The target is a pyridoxamine 5'-phosphate oxidase N-terminal domain-containing protein from the Terrabacteria group.

Target sequence: MRLDPNTALARARAARVARLGTTDRTGGPHLVPVTFALSPSGRILVTAVDQKPKSTTDLRRLRNIAADNRVSVLADDYDEDWTRLWWVRLDGTAAVATTDTERAEAIAWLTAKYPQYRDNVPRGPVIRVEIRTVTGWAYTG

Starting minibinder sequence: SQRRKNQMLILIEVYFFLPDDDEGVLEFQRELFPDIGISLTEDEKRQVLALIKKLVAEGKTYSEIADALVAFIDEKQN

Predicted structure:
């Protein structure tokens, strides 16, 4: 059953991991798992790049966003009881946080959600997604 | 354009993410510029990095640095 946007957003907010989808310059898909947080309004999603990139390929998502800023973020939950299945997709446009205010907000939302970030605050670029559409589905049998 | 400016803001963020790593920033440029339809020589990529460093040292904002980078790119594409 299709979820209403507020229910879908609440599920996304509670999810611990999502997949960030970007496209390369030729339209090829690229997916990475991300930790993320939503703004209080649910209109902005933030995610930080790793503190210590291991190669330039760790920055692939930033190159892709530079080439095409449209992104999707998918959160879901698998359970052997299929009546508990759901997914939510957030579609929007991405940019890097470029002001002290934008970065401070994102860090606050991320550290509020993940204790690991309180101990080791993210230092890499922060991606901000302006959410345009929220699509959700759940099995309601 | 605003699209070019947003692309340069990404490069500036990578510059700060890779502190004191000129080669890392040059490598990111080699990947980035073809992806966004810009062709620069290796010397021009070094000039981009030097321009970022100069404007950072002058206390320019990210927006001012991004505008300067867009202007540099536009000049090389003419």
């Amino acid at each position: 059953m299709r979820l209403d946007p507020n229910t879908a957003l609440a599920r996304a907010r509670a999810a611990r991991v999502a997949r960030l989808g970007t496209t390369d310059r030729t339209g090829g898909p690229h997916l990475v798992p991300v930790t993320f947080a939503l703004s209080p309004s649910g209109r902005i999603l933030v995610t930080a790049v790793d503190q210590k990139p291991k190669s330039t390929t760790d920055l692939r998502r930033l190159r892709n966003i530079a080439a095409d800023n449209r992104v999707s973020v998918l959160a879901d939950d698998y359970d052997e009881d299929w009546t508990r299945l759901w997914w939510v997709r957030l579609d929007g446009t991405a940019a890097v946080a470029t002001t002290d205010t934008e970065r401070a907000e994102a860090i606050a939302w991320l550290t509020a959600k993940y204790p690991q970030y309180r101990d080791n605050v993210p230092r890499g670029p922060v991606i901000r997604v302006e959410i345009r559409t929220v699509t959700g589905w759940a099995y309601t049998g | 354009s605003q699209r070019r400016k947003n692309q340069m803001l990404i490069l500036i963020e990578v510059y700060f993410f890779l502190p004191d790593d000129d080669e890392g920033v040059l490598e990111f440029q080699r990947e980035l510029f073809p992806d966004i339809g810009i062709s620069l020589t290796e010397d021009e990529k070094r000039q981009v990095l030097a321009l970022i460093k100069k404007l950072v040292a002058e206390g320019k904002t990210y927006s001012e640095i991004a505008d300067a980078l867009v202007a540099f790119i536009d000049e090389k594409q003419n």

All structures and binding outcomes described here are computed predictions, and none comes from an experiment.

## Mutant 1: Q7→I + D35→E

Relative to the starting binder, Q7→I + D35→E is predicted to be deleterious. In binder helix 1, I7 still touches target A66 but cannot make glutamine's hydrogen bond to its backbone. In helix 2, D35 forms salt bridges with target R25 and R63. The longer E35 trades these for a hydrogen bond to the R25 backbone and approaches the like charge of target D24. Either mutation could be responsible, and the starting design remains the incumbent, the best so far.

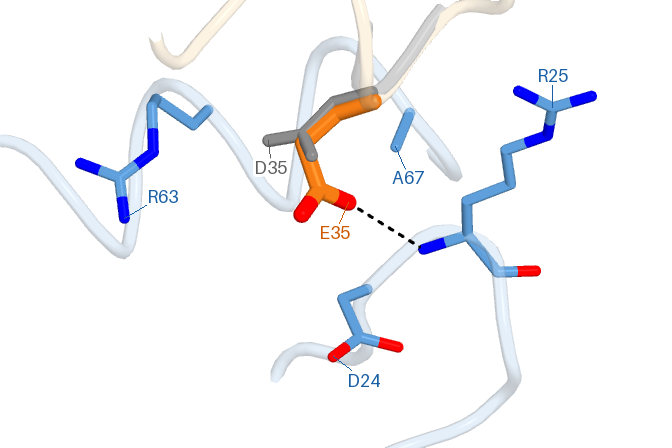
D35→E near target D24, R25, R63 and A67, with the old side chain gray, the new one orange and target residues blue. Each close-up shows one of several predicted models, with close polar atoms joined by dashes; the discussion ignores those that don't recur across predictions.

## Mutant 2: L9→Y + F17→L

With L9→Y + F17→L, computed binding goes up. Both positions lie in binder helix 1. Y9 rests on target T98, as leucine did. F17 spreads across target V49, D50, Q51, P53, L59, G124 and P125, whereas L17 keeps only P125. Elsewhere, binder D35 gains packing against target R63, and binder I36 leaves target A67. These contacts do not readily explain the gain or assign it to either mutation. Both carry forward in the new incumbent.

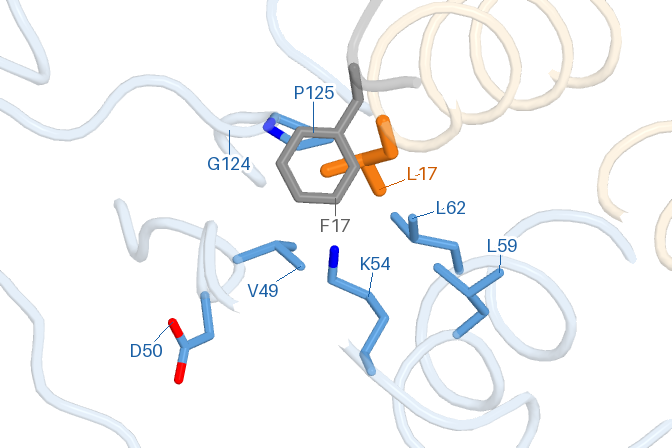
F17→L among target V49, D50, L59, G124 and P125.

## Mutant 3: L18→I + E31→R

The L18→I + E31→R mutant is a poorer predicted binder than the incumbent and is discarded. Binder loop residue 18 only grazes the target, at L59 before and P53 afterward. In helix 2, arginine replaces the salt bridge between E31 and target R63 with a pairing of positive charges. Repulsion is the likelier cause, although the mutations are not separated.

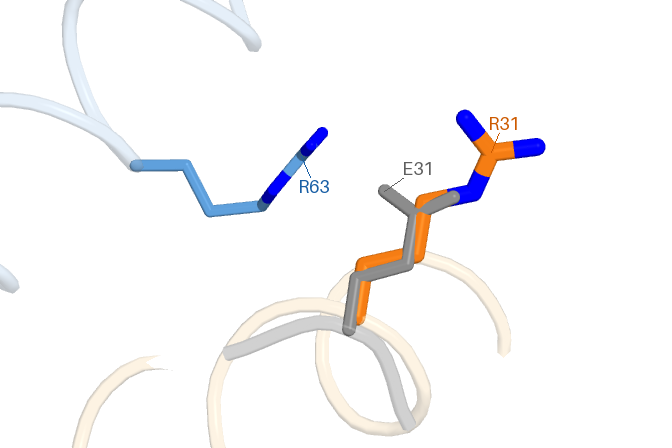
E31→R beside target R63.

## Mutant 4: I10→F + E31→D

The modelled interaction gets much weaker with I10→F + E31→D. I10, in binder helix 1, sits against a hydrophobic patch of target L62, I65, A66 and V96. Phenylalanine also reaches target A95, but binder Q7 loses its packing on A66. Since D31 keeps the salt bridge to target R63, suspicion falls on the fit of the ring, though the shorter acid may contribute. The incumbent stands.

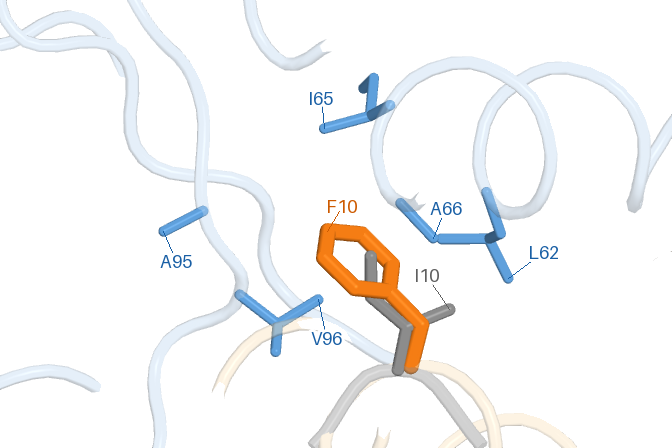
I10→F with target L62, I65, A66, A95 and V96.

## Mutant 5: L17→F

The reversion L17→F is predicted to be neutral. Phenylalanine extends beyond target P125 to V49, K52, P53, L59 and G124, while binder D35 loses its packing on target R63. A broader footprint therefore need not be a better one. This mutant differs from the start only by L9→Y, which suggests that tyrosine supplies most of the earlier gain. The incumbent keeps L17.

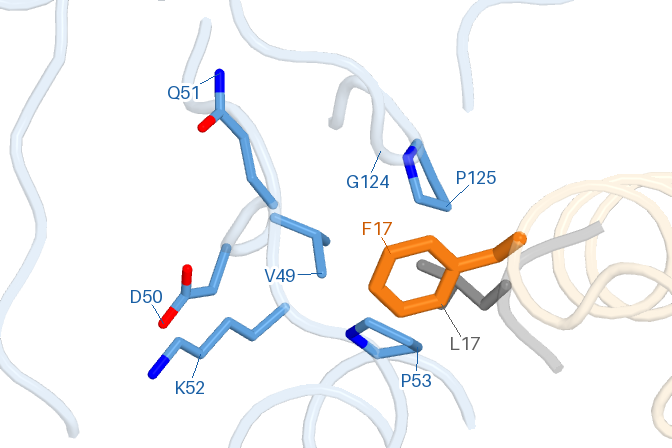
L17→F near target V49, K52, P53, G124 and P125.

## Mutant 6: D35→I + Y62→T

With D35→I + Y62→T, the design is far less likely to bind, by the model, and is dropped. No reliable bound arrangement emerges, so only the old contacts can be read. Isoleucine cannot reproduce the salt bridges from D35 to target R25 and R63. That plausibly matters more than replacing Y62, which only brushes target T98 from binder helix 4, but neither effect is isolated.

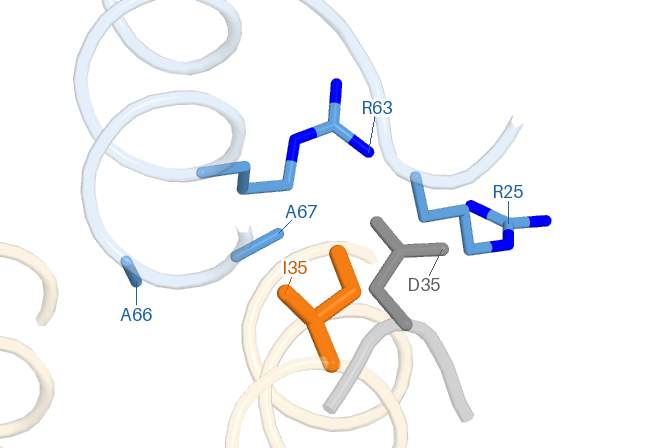
D35→I with target R25, R63, A66 and A67.

## Mutant 7: Q7→Y

Computed binding goes down sharply with Q7→Y, and the incumbent is retained. Glutamine both lies against target A66 and hydrogen-bonds to its backbone, whereas the tyrosine mutant cannot be placed with confidence. A rigid ring presumably cannot position a donor where the flexible amide does.

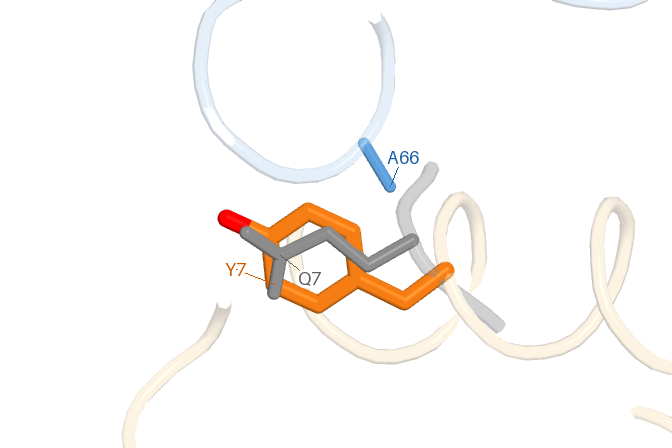
Q7→Y beside target A66.

## Mutant 8: Y9→R + L17→V

Y9→R + L17→V is predicted to be strongly deleterious. The incumbent sets Y9 against target T98 and L17 against target P125, but the mutant's placement is too uncertain to interpret. Exchanging a ring for a charged chain and shortening the leucine could each erode the packing of helix 1. Neither mutation is kept.

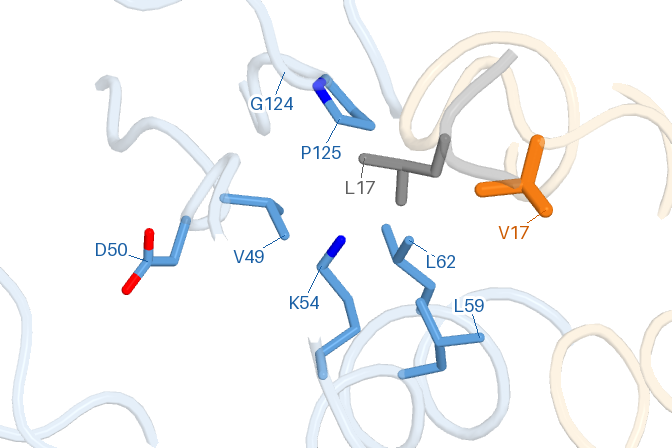
L17→V, laid onto the earlier design's pose, near target V49, D50, L59, G124 and P125.

## Mutant 9: Y62→K

Y62→K gives a better predicted binder and joins Y9 and L17 in the new incumbent. Tyrosine makes only glancing contact with target T98, and lysine has no persistent partner, so the contacts do not explain the gain. A charged, flexible residue may simply suit this peripheral position in helix 4.

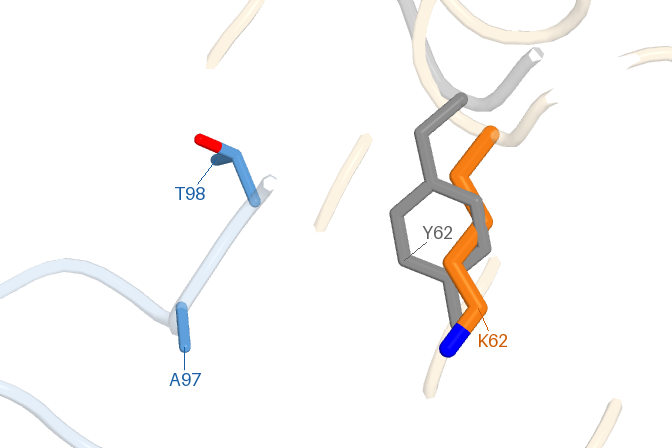
Y62→K near target A97 and T98.

## Mutant 10: D35→E + I36→M

Under D35→E + I36→M, the modelled interaction gets weaker, and the incumbent stays. E35 still touches target R63 but loses the salt bridge, again bonding to the backbone of target R25 close to the acidic D24. Next door in binder helix 2, methionine gives up the contact between I36 and target A66. Both misplaced charge and lost packing are plausible costs.

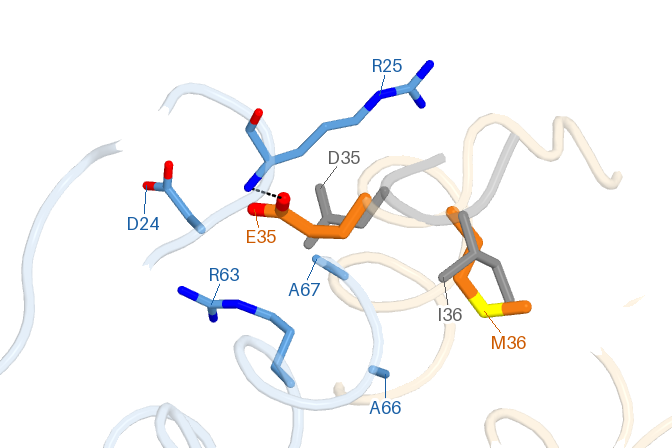
D35→E + I36→M with target D24, R25, R63, A66 and A67.

## Mutant 11: F28→R

F28→R makes the design less likely to bind, by the model, and is not adopted. From binder helix 2, F28 covers target L59 and R63, while arginine finds no lasting contact. Packing is also lost from binder E31 to target R63 and from binder D35 to target R25. Binder R3 gains hydrogen bonds to the backbone of target I65 and A66 and touches N69, apparently without compensating. A surface of leucine and arginine probably suits a nonpolar ring better than another positive charge.

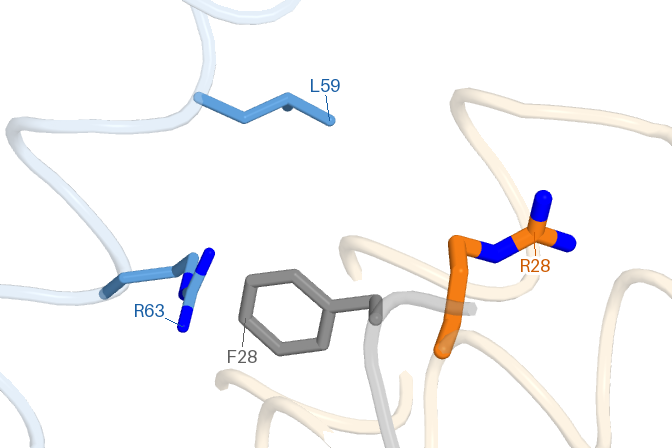
F28→R beside target L59 and R63.

## Mutant 12: Q47→E

Computed binding is essentially unchanged by Q47→E. Neither the amide nor the acid engages the target steadily from this position in binder helix 3, which probably explains the indifference. The incumbent keeps Q47.

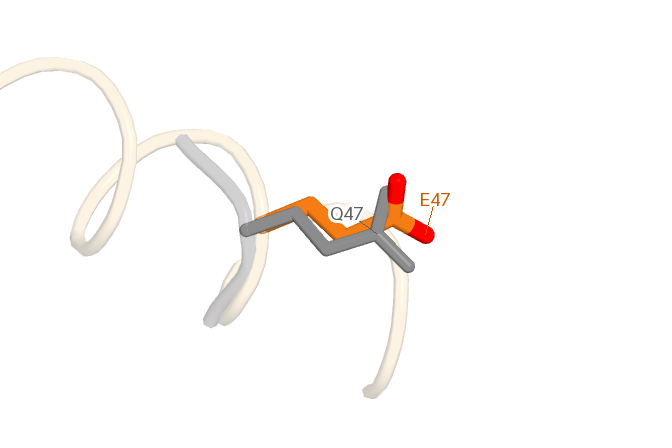
Q47→E, with no target residue close enough to be drawn.

## Mutant 13: R3→V + E13→Y

The R3→V + E13→Y mutant is a much poorer predicted binder and is set aside. Near the start of binder helix 1, valine loses the hydrogen bond from R3 to the backbone of target A67. Further along, Y13 lies on target V96 and P125 just as glutamate does, but with more bulk and no charge. This pair alone cannot show which change matters.

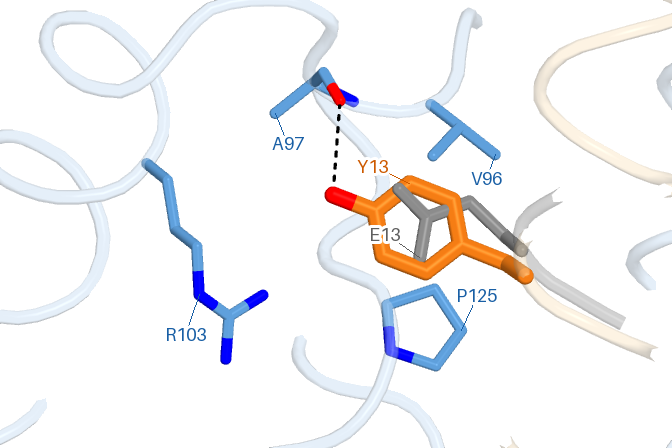
E13→Y with target V96, A97, R103 and P125.

## Mutant 14: I10→L + D35→E

Combining I10→L + D35→E sends computed binding far down. L10 retains target L62, A66 and V96 but misses I65. E35 once more loses the salt bridge to target R63 and approaches target D24. Every mutant carrying E35 has fallen behind, and the larger drop here hints that the branching of residue 10 matters too. The incumbent is unchanged.

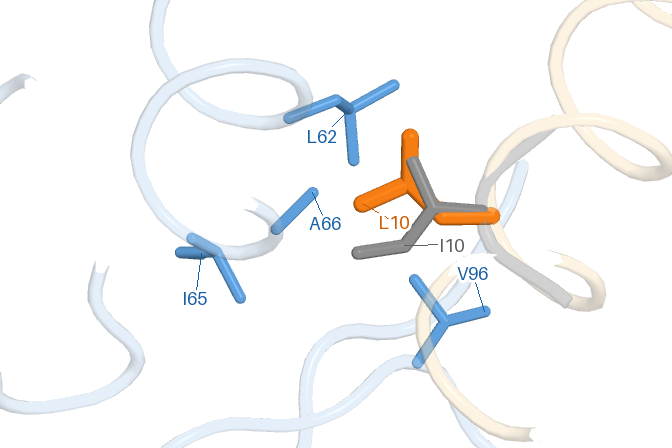
I10→L against target L62, I65, A66 and V96.

## Mutant 15: I10→Y

On its own, I10→Y is predicted to be strongly deleterious. Tyrosine keeps isoleucine's partners, adds target A95 and hydrogen-bonds to the backbone of target V96, while binder I36 gains target A67. Yet binder Q7 loses its packing on target A66, as it does with F10. The patch seems to reward isoleucine's compact shape, with rings disturbing the neighboring fit despite their added contacts. I10 stays.

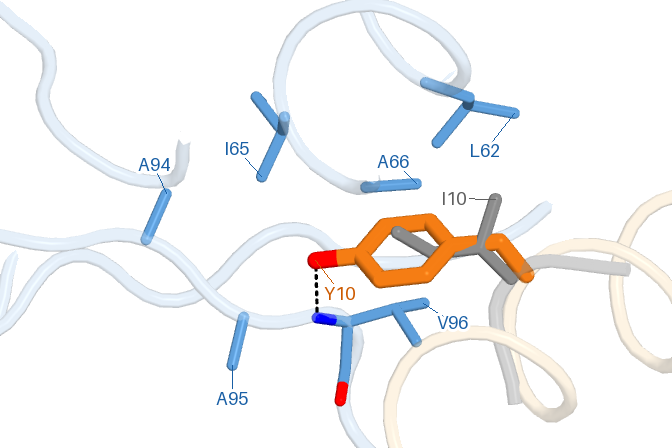
I10→Y among target L62, I65, A66, A95 and V96.

## Mutant 16: R3→L

R3→L leaves the modelled interaction about as strong as before, and the incumbent keeps arginine. Leucine loses the hydrogen bond to target A67 and forms no stable replacement, so that bond appears dispensable. This points toward E13→Y as the main liability in mutant 13, although valine and leucine need not behave alike in a helix.

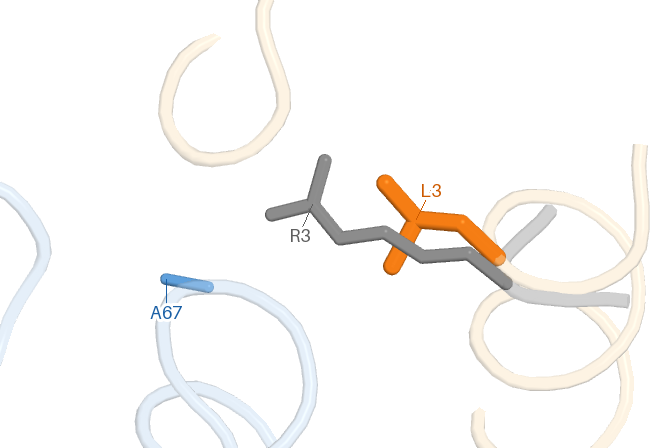
R3→L near target A67.

## Mutant 17: Q7→Y

Repeated with K62 present, Q7→Y again gives a much poorer predicted binder and is rejected. This time the contacts can be read: Y7 leans on target A66 without the backbone hydrogen bond, and binder L18 gains packing on target L59. Isoleucine at position 7 also lacks this bond, supporting the inference that packing alone is insufficient here.

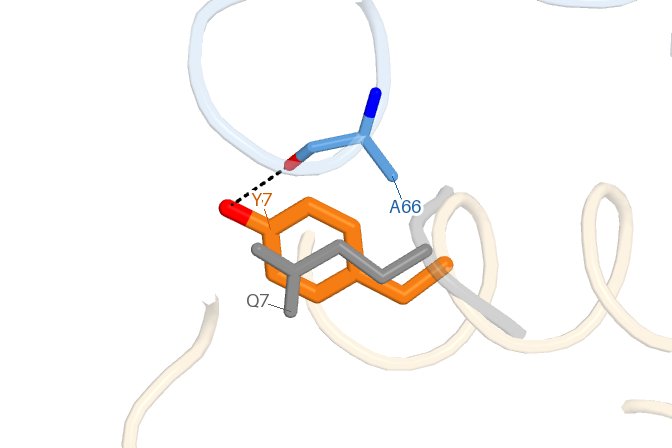
Q7→Y next to target A66.

## Mutant 18: Y9→L + L17→W

Together, Y9→L + L17→W are predicted to be neutral. L9 still meets target T98. Where L17 touches target Q51 and P125, tryptophan adds V49, K52, P53, L59 and G124. Binder L18 and K62 also pick up target P53 and T98, respectively. The large ring may offset the loss of Y9, but neither effect is isolated, and the incumbent holds.

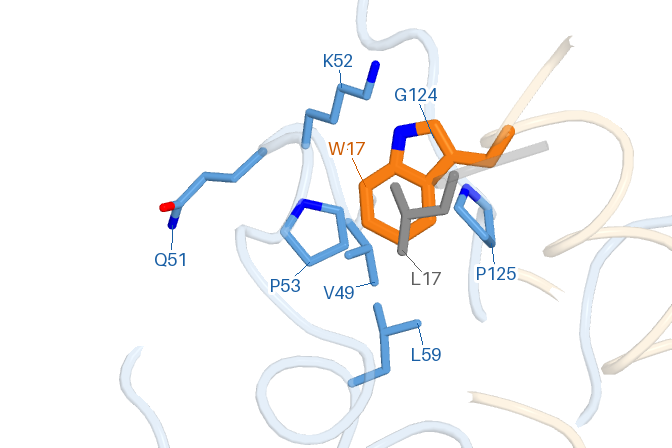
L17→W with target V49, Q51, K52, P53, L59, G124 and P125.

## Mutant 19: I38→V

Computed binding goes down with I38→V, so isoleucine is retained. Neither residue makes sustained contact with the target from this binder loop, leaving the result unexplained by the interface. The lost methyl group may help support the binder's own fold.

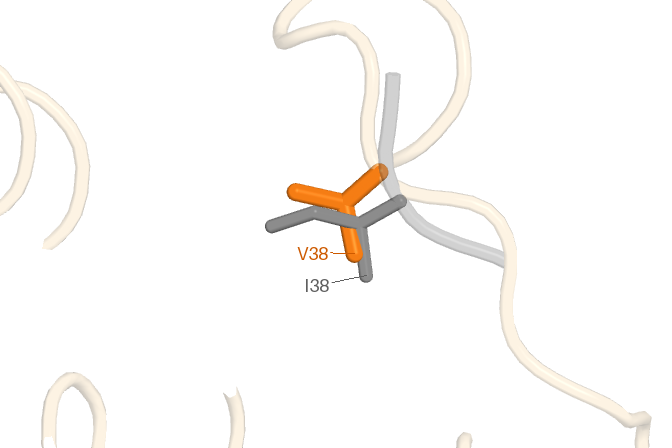
I38→V, with no target residue near enough to be drawn.

## What the predictions favor

The best design overall is mutant 9, which carries L9→Y + F17→L + Y62→K. It is a far better predicted binder than the start, and its interface is modelled with confidence.

Final sequence: SQRRKNQMYILIEVYFLLPDDDEGVLEFQRELFPDIGISLTEDEKRQVLALIKKLVAEGKTKSEIADALVAFIDEKQN

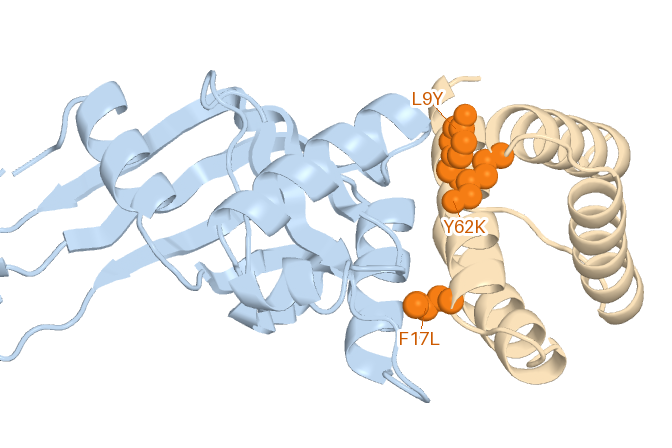
The final complex, with the target pale blue, the binder pale orange and side chains that differ from the start as orange spheres.

On binder helix 1, the predictions favor isoleucine at position 10 against target L62, I65, A66 and V96, and glutamine at 7 to bond with the A66 backbone. Tyrosine appears preferable at 9, over target T98. Binder E13 lies on target V96 and P125 and is probably best retained, while binder V14, on target L59, is untested. Position 17 accepts leucine or a large aromatic near target P125, and position 3 tolerates leucine in place of arginine.

On binder helix 2, they favor phenylalanine at 28 over target L59 and R63, the acids E31 and D35 paired with that arginine, and isoleucine at 36 against target A66. Outside the main interface, lysine is preferred to tyrosine at binder position 62, and isoleucine to valine at 38.

The predictions argue against rings at binder positions 7 and 10 and positive charge facing target R63. Less certainly, because the evidence comes from paired mutations, they also disfavor tyrosine at 13, R9 together with V17, and either removing the acid at 35 or lengthening it toward target D24.